The target was deoxycytidine deaminase from Thermoprotei.

Target sequence: MALPGIYAALTLLGRVDDVQVQPAGVDLRVGEIHRFLSEGMLAPKRVLPETEPVEARDGFWFLEPGFYKVVFADAVYVPPSAVGICLPRSSLLRMGATLSCAVWDPGYMGRGEALLIVGNPHGIRIAVGERIAQMLYIRVEPPPASLYAGFYQGERLGTR

Starting binder sequence: SKAKRELRRLFRKLRKIFHKLIYTNVELKQSKDKKKRKKLKKILRKIIAQAFDTLNKMKRVKKKAGMSTSELDTIMEMLKEFYDFIEASP

This is the structural model for those sequences.
Amino acid sequence: MALPGIYAALTLLGRVDDVQVQPAGVDLRVGEIHRFLSEGMLAPKRVLPETEPVEARDGFWFLEPGFYKVVFADAVYVPPSAVGICLPRSSLLRMGATLSCAVWDPGYMGRGEALLIVGNPHGIRIAVGERIAQMLYIRVEPPPASLYAGFYQGERLGTR
Amino acid sequence: SKAKRELRRLFRKLRKIFHKLIYTNVELKQSKDKKKRKKLKKILRKIIAQAFDTLNKMKRVKKKAGMSTSELDTIMEMLKEFYDFIEASP
Repeated sequence: MALPGIYAALTLLGRVDDVQVQPAGVDLRVGEIHRFLSEGMLAPKRVLPETEPVEARDGFWFLEPGFYKVVFADAVYVPPSAVGICLPRSSLLRMGATLSCAVWDPGYMGRGEALLIVGNPHGIRIAVGERIAQMLYIRVEPPPASLYAGFYQGERLGTR
Repeated sequence: SKAKRELRRLFRKLRKIFHKLIYTNVELKQSKDKKKRKKLKKILRKIIAQAFDTLNKMKRVKKKAGMSTSELDTIMEMLKEFYDFIEASP
């Protein structure tokens, strides 16, 4: 069962604007956009590529066609009995770009990341802090026996 | 409307309670001392009670305005499951 948008809004750890709350989800805002600088290795001991921030100009990122890492401005906590699914806003798709998100496991806490793909040969621009994706939650039945304890737990938070 | 303004106020309060719940639960997960963990679980029970109280106030506002409470009932179910996970942790 997909969970209501007001439930999804409770999963955000910071300020939530009314426009972010949708009938069946909550919109996530983009906080950072990075370009990739090095090789990645997917192996038992993974090596993440190096990245650098794209600098915003006049409140916008100006993006040529390519592949970028997005860091969401919104930090989330995925409650024990829910799994998060995050998809790009339709406006992004209509501009010739997309966002690819992984599954958000029960118990995950952090400012998540996603892959932004700009396919439009004329590029796009994105306002800093703009809503770029929507998170929806599906109820896990029965509730899972264990919660997320993976590599990215607590990422990009001001935790102790 | 008056009802919608009150629901927005209560929802902002509920979000603050959930924020406190989540960060207190993080502290519990990071704590190894059994006495401290027991104390944190006691605090979490109080926070969860505050969340249920706020949800019940929201339900009363919705009922008086002829609005459905089914979304709030779902949130209460999920909060009970959250409570169960907290109680089951060592």

The structures and binding changes described here were computed by a model that judged predicted interfaces; none was measured.

## Variant 1: p.Ile75Val

Ile75, in the binder's third helix, lay against the target's Ile6, Tyr7 and Leu10. Shortening it to valine was predicted to be helpful, and this variant became the running best. Val75 no longer reached Leu10, while binder Thr74 met target Pro4. The smaller side chain may have let the helix settle differently.

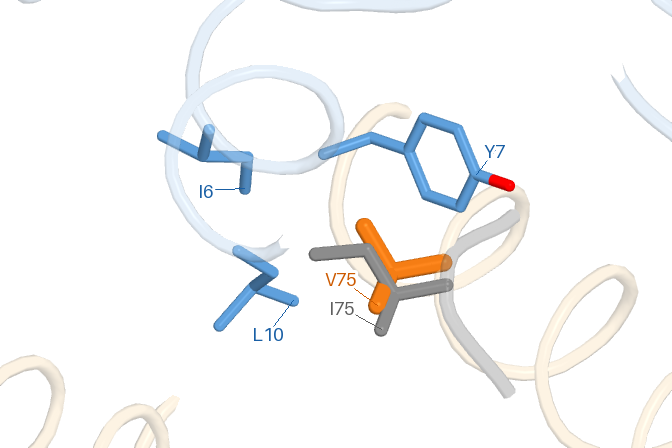
Mutation p.Ile75Val beside target Ile6, Tyr7 and Leu10, with the old side chain gray, the new one orange and target residues blue. Only one of the repeated predictions is pictured each time, with dashes for its possible hydrogen bonds; the discussion ignores those that don't recur across predictions.

## Variant 2: p.Phe82Val

Further along that helix, Phe82 touched target Tyr77, Pro79 and Pro80. Valine here gave a far poorer predicted binder and was dropped. It reached only Pro80, probably being too short to span the tyrosine and proline rings.

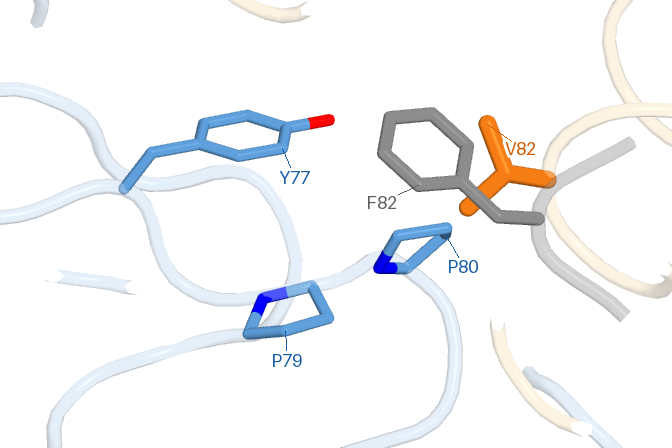
Mutation p.Phe82Val with target Tyr77, Pro79 and Pro80.

## Variant 3: p.Arg15Leu

Arg15, in the binder's first helix, rested on target Leu10 and Val16 and hydrogen-bonded to the target backbone at Leu12 and Gly14. Leucine was predicted to be harmful, so arginine stayed. Leu15 preserved the nonpolar contacts but could not form those hydrogen bonds, a loss that apparently went uncompensated in this background.

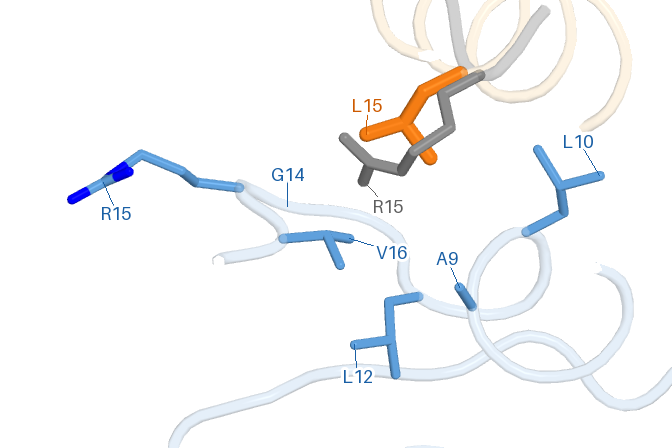
Mutation p.Arg15Leu with target Leu10, Leu12, Gly14 and Val16.

## Variant 4: p.Phe11Ile and p.Val26Ala

Binder Phe11 covered target Ile6, Ala9 and Leu10, while binder Val26 touched target Met109. Together, the mutations were predicted to be very harmful, and neither was kept. Ala26 still reached Met109, but Ile11 had no stable partner. Losing the aromatic ring seemed the likelier cause, although neither mutation was tested alone.

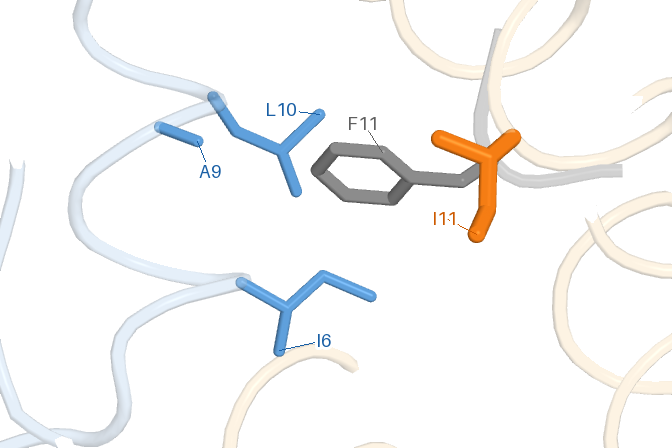
Mutation p.Phe11Ile with target Ile6, Ala9 and Leu10.

## Variant 5: p.Glu81Gln

Binder Glu81 hydrogen-bonded to target Ser81 and formed a salt bridge with target Arg139, but sat near the target's negatively charged Glu141. Glutamine was predicted to be harmless, with no advantage, and was not adopted. It kept the hydrogen bond while removing both the attraction and the repulsion, which may have roughly cancelled.

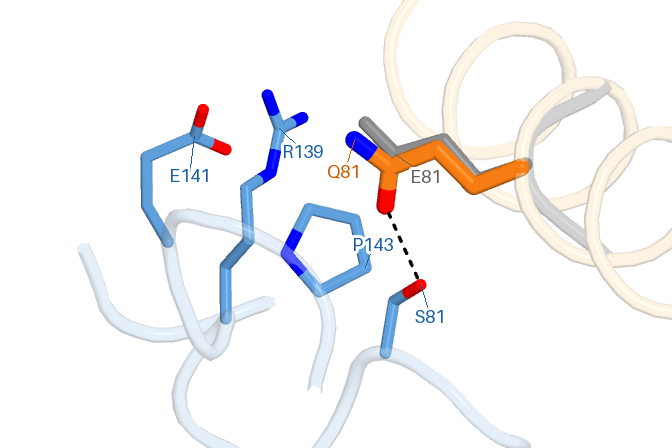
Mutation p.Glu81Gln with target Ser81, Arg139 and Glu141.

## Variant 6: p.Phe18Arg and p.Glu71Lys

The binder's Phe18 and Glu71 contacted target Leu10 and Pro4, respectively. This variant was a much poorer predicted binder than the running best and was discarded. It could not be placed reliably on the target, leaving no contacts to interpret. A charge beside nonpolar Leu10 was plausibly costly, but the lysine could also have contributed.

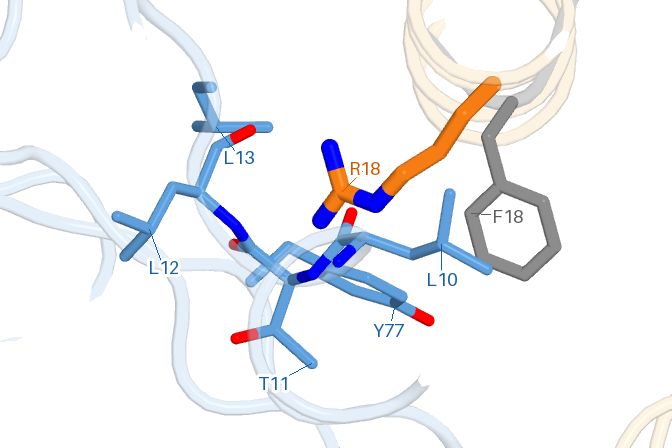
Mutation p.Phe18Arg, with the variant overlaid on the earlier design's pose, near target Leu10, Leu13 and Tyr77.

## Variant 7: p.Arg15Leu and p.Glu71Asp

Binder Arg15 still held the target backbone at Leu12 and Gly14, and binder Glu71 touched target Pro4. Changing both was predicted to be neutral, so the running best stood. Leu15 again lacked the hydrogen bonds, but Asp71 added target Ile6. Binder Arg8 also reached target Asp18, and binder Phe11 and Arg12 engaged target Val16, the latter through a backbone hydrogen bond. These gains may have offset the loss.

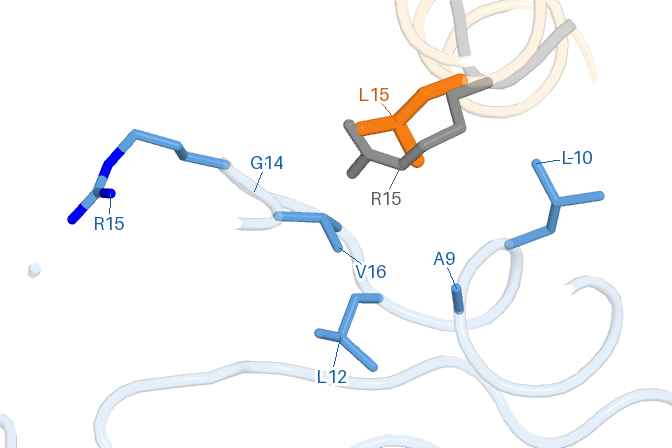
Mutation p.Arg15Leu beside target Leu10, Leu12, Gly14 and Val16.

## Variant 8: p.Phe82Trp

The ring of binder Phe82 lay across target Tyr77, Pro79 and Pro80. Tryptophan made a better predicted binder and was carried forward with Val75. Trp82 kept the same partners, while binder Phe18 gained target Tyr7 and binder Asn25 hydrogen-bonded to target Tyr77. Taken with the valine result at position 82, this suggested that the patch favored a broad aromatic surface.

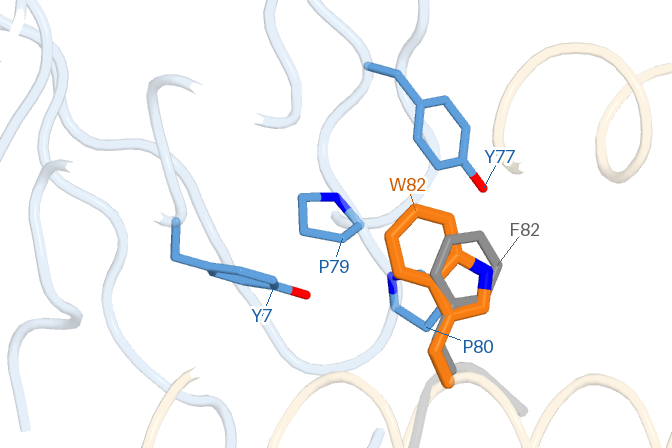
Mutation p.Phe82Trp with target Tyr7, Tyr77, Pro79 and Pro80.

## Variant 9: p.Glu71Arg and p.Glu77Gln

Binder Glu71 leaned on target Pro4, and binder Glu77 formed a salt bridge with target Arg139. Predicted to be harmful, this pair was left behind. Arg71 still touched Pro4, whereas Gln77 made no lasting contact. The broken salt bridge offered one explanation, though a cost from positive charge at position 71 could not be excluded.

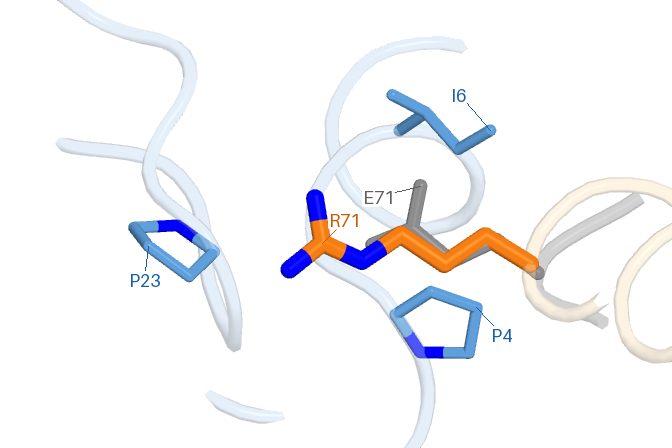
Mutation p.Glu71Arg with target Pro4, Ile6 and Pro23.

## Variant 10: p.Phe18Val

Binder Phe18 now spanned target Tyr7 and Leu10. Valine was predicted to be strongly harmful and was rejected. It retained only Leu10, and contacts gained elsewhere did not make up the difference. A large nonpolar side chain was probably needed to fill the space against this target helix.

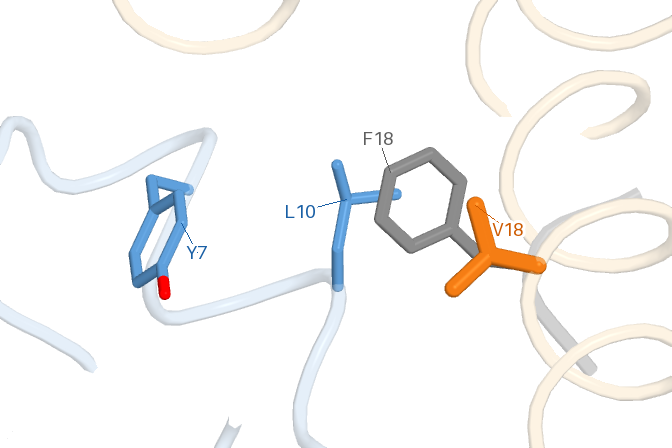
Mutation p.Phe18Val with target Tyr7 and Leu10.

## Variant 11: p.Arg15Leu and p.Asn25His

Binder Arg15 hydrogen-bonded to the target backbone at Leu12 and Gly14, and binder Asn25 to target Tyr77. The combination was predicted to be helpful, and both mutations joined the running best. Leu15 kept only the packing against target Leu10 and Val16, and His25 maintained the Tyr77 bond. Binder Arg12 gained a hydrogen bond to the Val16 backbone and a salt bridge with target Asp18, perhaps standing in for Arg15. Since leucine alone had been unfavorable earlier, its effect seemed to depend on context; histidine was never tested separately.

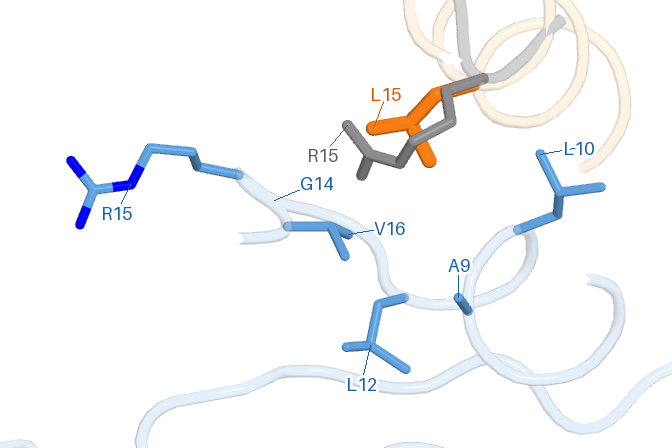
Mutation p.Arg15Leu near target Leu10, Leu12, Gly14 and Val16.

## Variant 12: p.Leu14Ile

Binder Leu14 sat against target Leu10. Its isomer, isoleucine, was predicted to be harmless but was not retained. Ile14 kept that contact, suggesting that either shape fitted. Binder Arg12 lost its bonds to target Val16 and Asp18 without evident cost, a caution against giving them too much credit.

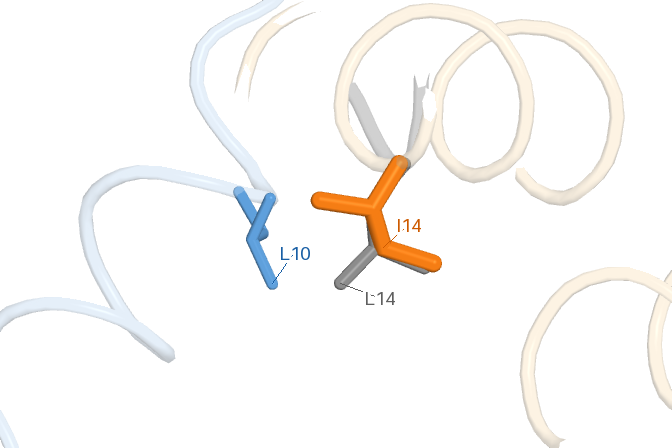
Mutation p.Leu14Ile with target Leu10.

## Variant 13: p.Phe85Val

Near the binder's C-terminus, Phe85 touched target Pro80 and Leu147. Valine gave neither a better nor a poorer predicted binder, and phenylalanine remained. Val85 reached only Pro80, and binder His25 lost its hydrogen bond to target Tyr77. This ring apparently mattered less than the one at position 82.

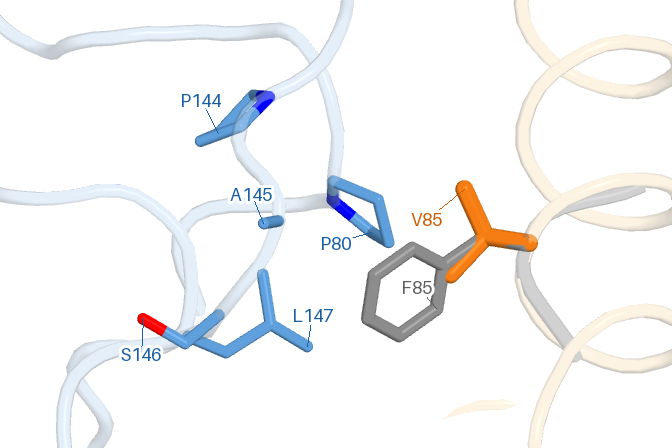
Mutation p.Phe85Val with target Pro80 and Leu147.

## Variant 14: p.Leu14Ala and p.Val75Pro

The binder's Leu14 and Val75 contacted target Leu10 and Tyr7, respectively. A far poorer predicted binder resulted from changing both, and it was set aside. Ala14 only grazed Leu10, while Pro75 touched target Pro4 and Tyr7. Alanine removed nonpolar surface, and proline, lacking a backbone amide hydrogen, tends to disrupt helices. Either could have been responsible.

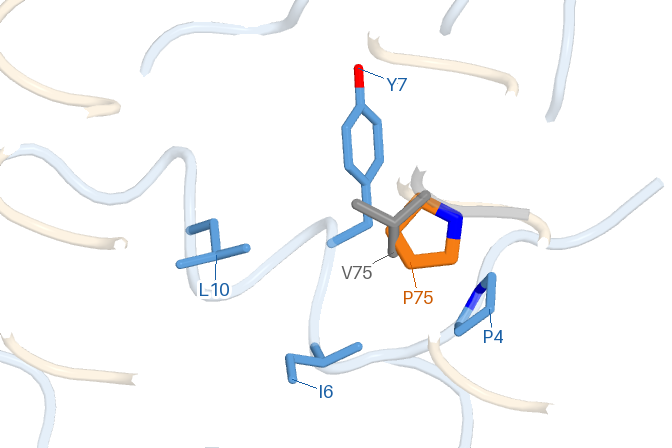
Mutation p.Val75Pro with target Pro4, Ile6, Tyr7 and Leu10.

## Variant 15: p.Lys39Glu

Lys39, in the binder's second helix, had no consistent contact with the target. Reversing its charge was predicted to be harmless, and the running best was unchanged. Binder His25 picked up target Pro80, but Glu39 found no partner, probably lying too far from the interface to matter.

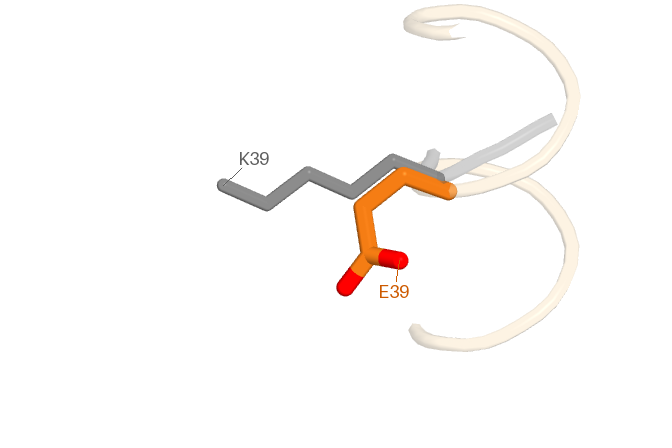
Mutation p.Lys39Glu, with no target residue near enough to draw.

## Variant 16: p.His19Gln and p.Lys29Glu

Binder His19 hydrogen-bonded to the target backbone at Leu12 and Leu13 and rested against target Leu13 and Gly14; binder Lys29 touched target Leu147. The variant was a comparable predicted binder and was not taken forward. Gln19 bonded to the Gly14 backbone instead, and Glu29 still touched Leu147. The target loop seemed to accept another polar partner, and the Leu147 contact either charge.

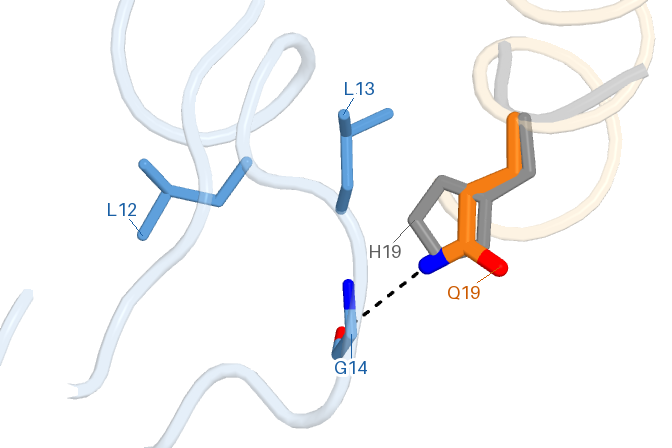
Mutation p.His19Gln with target Leu12, Leu13 and Gly14.

## The design and the target's preferences

The overall best was variant 11, a far better predicted binder than the start. It carried p.Arg15Leu, p.Asn25His, p.Ile75Val and p.Phe82Trp.

Final binder sequence: SKAKRELRRLFRKLLKIFHKLIYTHVELKQSKDKKKRKKLKKILRKIIAQAFDTLNKMKRVKKKAGMSTSELDTVMEMLKEWYDFIEASP

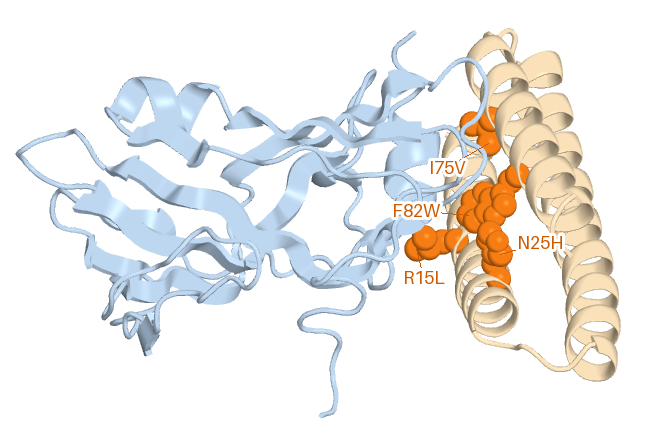
The whole final complex, with the target pale blue, the binder pale orange and side chains that differ from the start as orange spheres.

The predictions favored large aromatic side chains on two target patches: binder Phe11 and Phe18 against the helix bearing Ile6, Tyr7 and Leu10, and binder Trp82 against Tyr77, Pro79 and Pro80. Nearby, they accepted leucine or isoleucine at binder position 14 and preferred valine to isoleucine at 75.

Around this core, the favored design offered hydrogen bonds to the target's Leu12 to Val16 loop and placed binder Glu77 opposite target Arg139. Leucine at binder position 15 was favored only alongside His25, in the Trp82 background. Binder positions 19, 29, 39, 81 and 85 tolerated the replacements tried.

The predictions argued most clearly against shrinking binder residues 18 or 82. On the less certain evidence of paired mutations, they also disfavored smaller residues at 11 or 14, positive charge at 18 or 71, loss of the acid at 77, and proline at 75.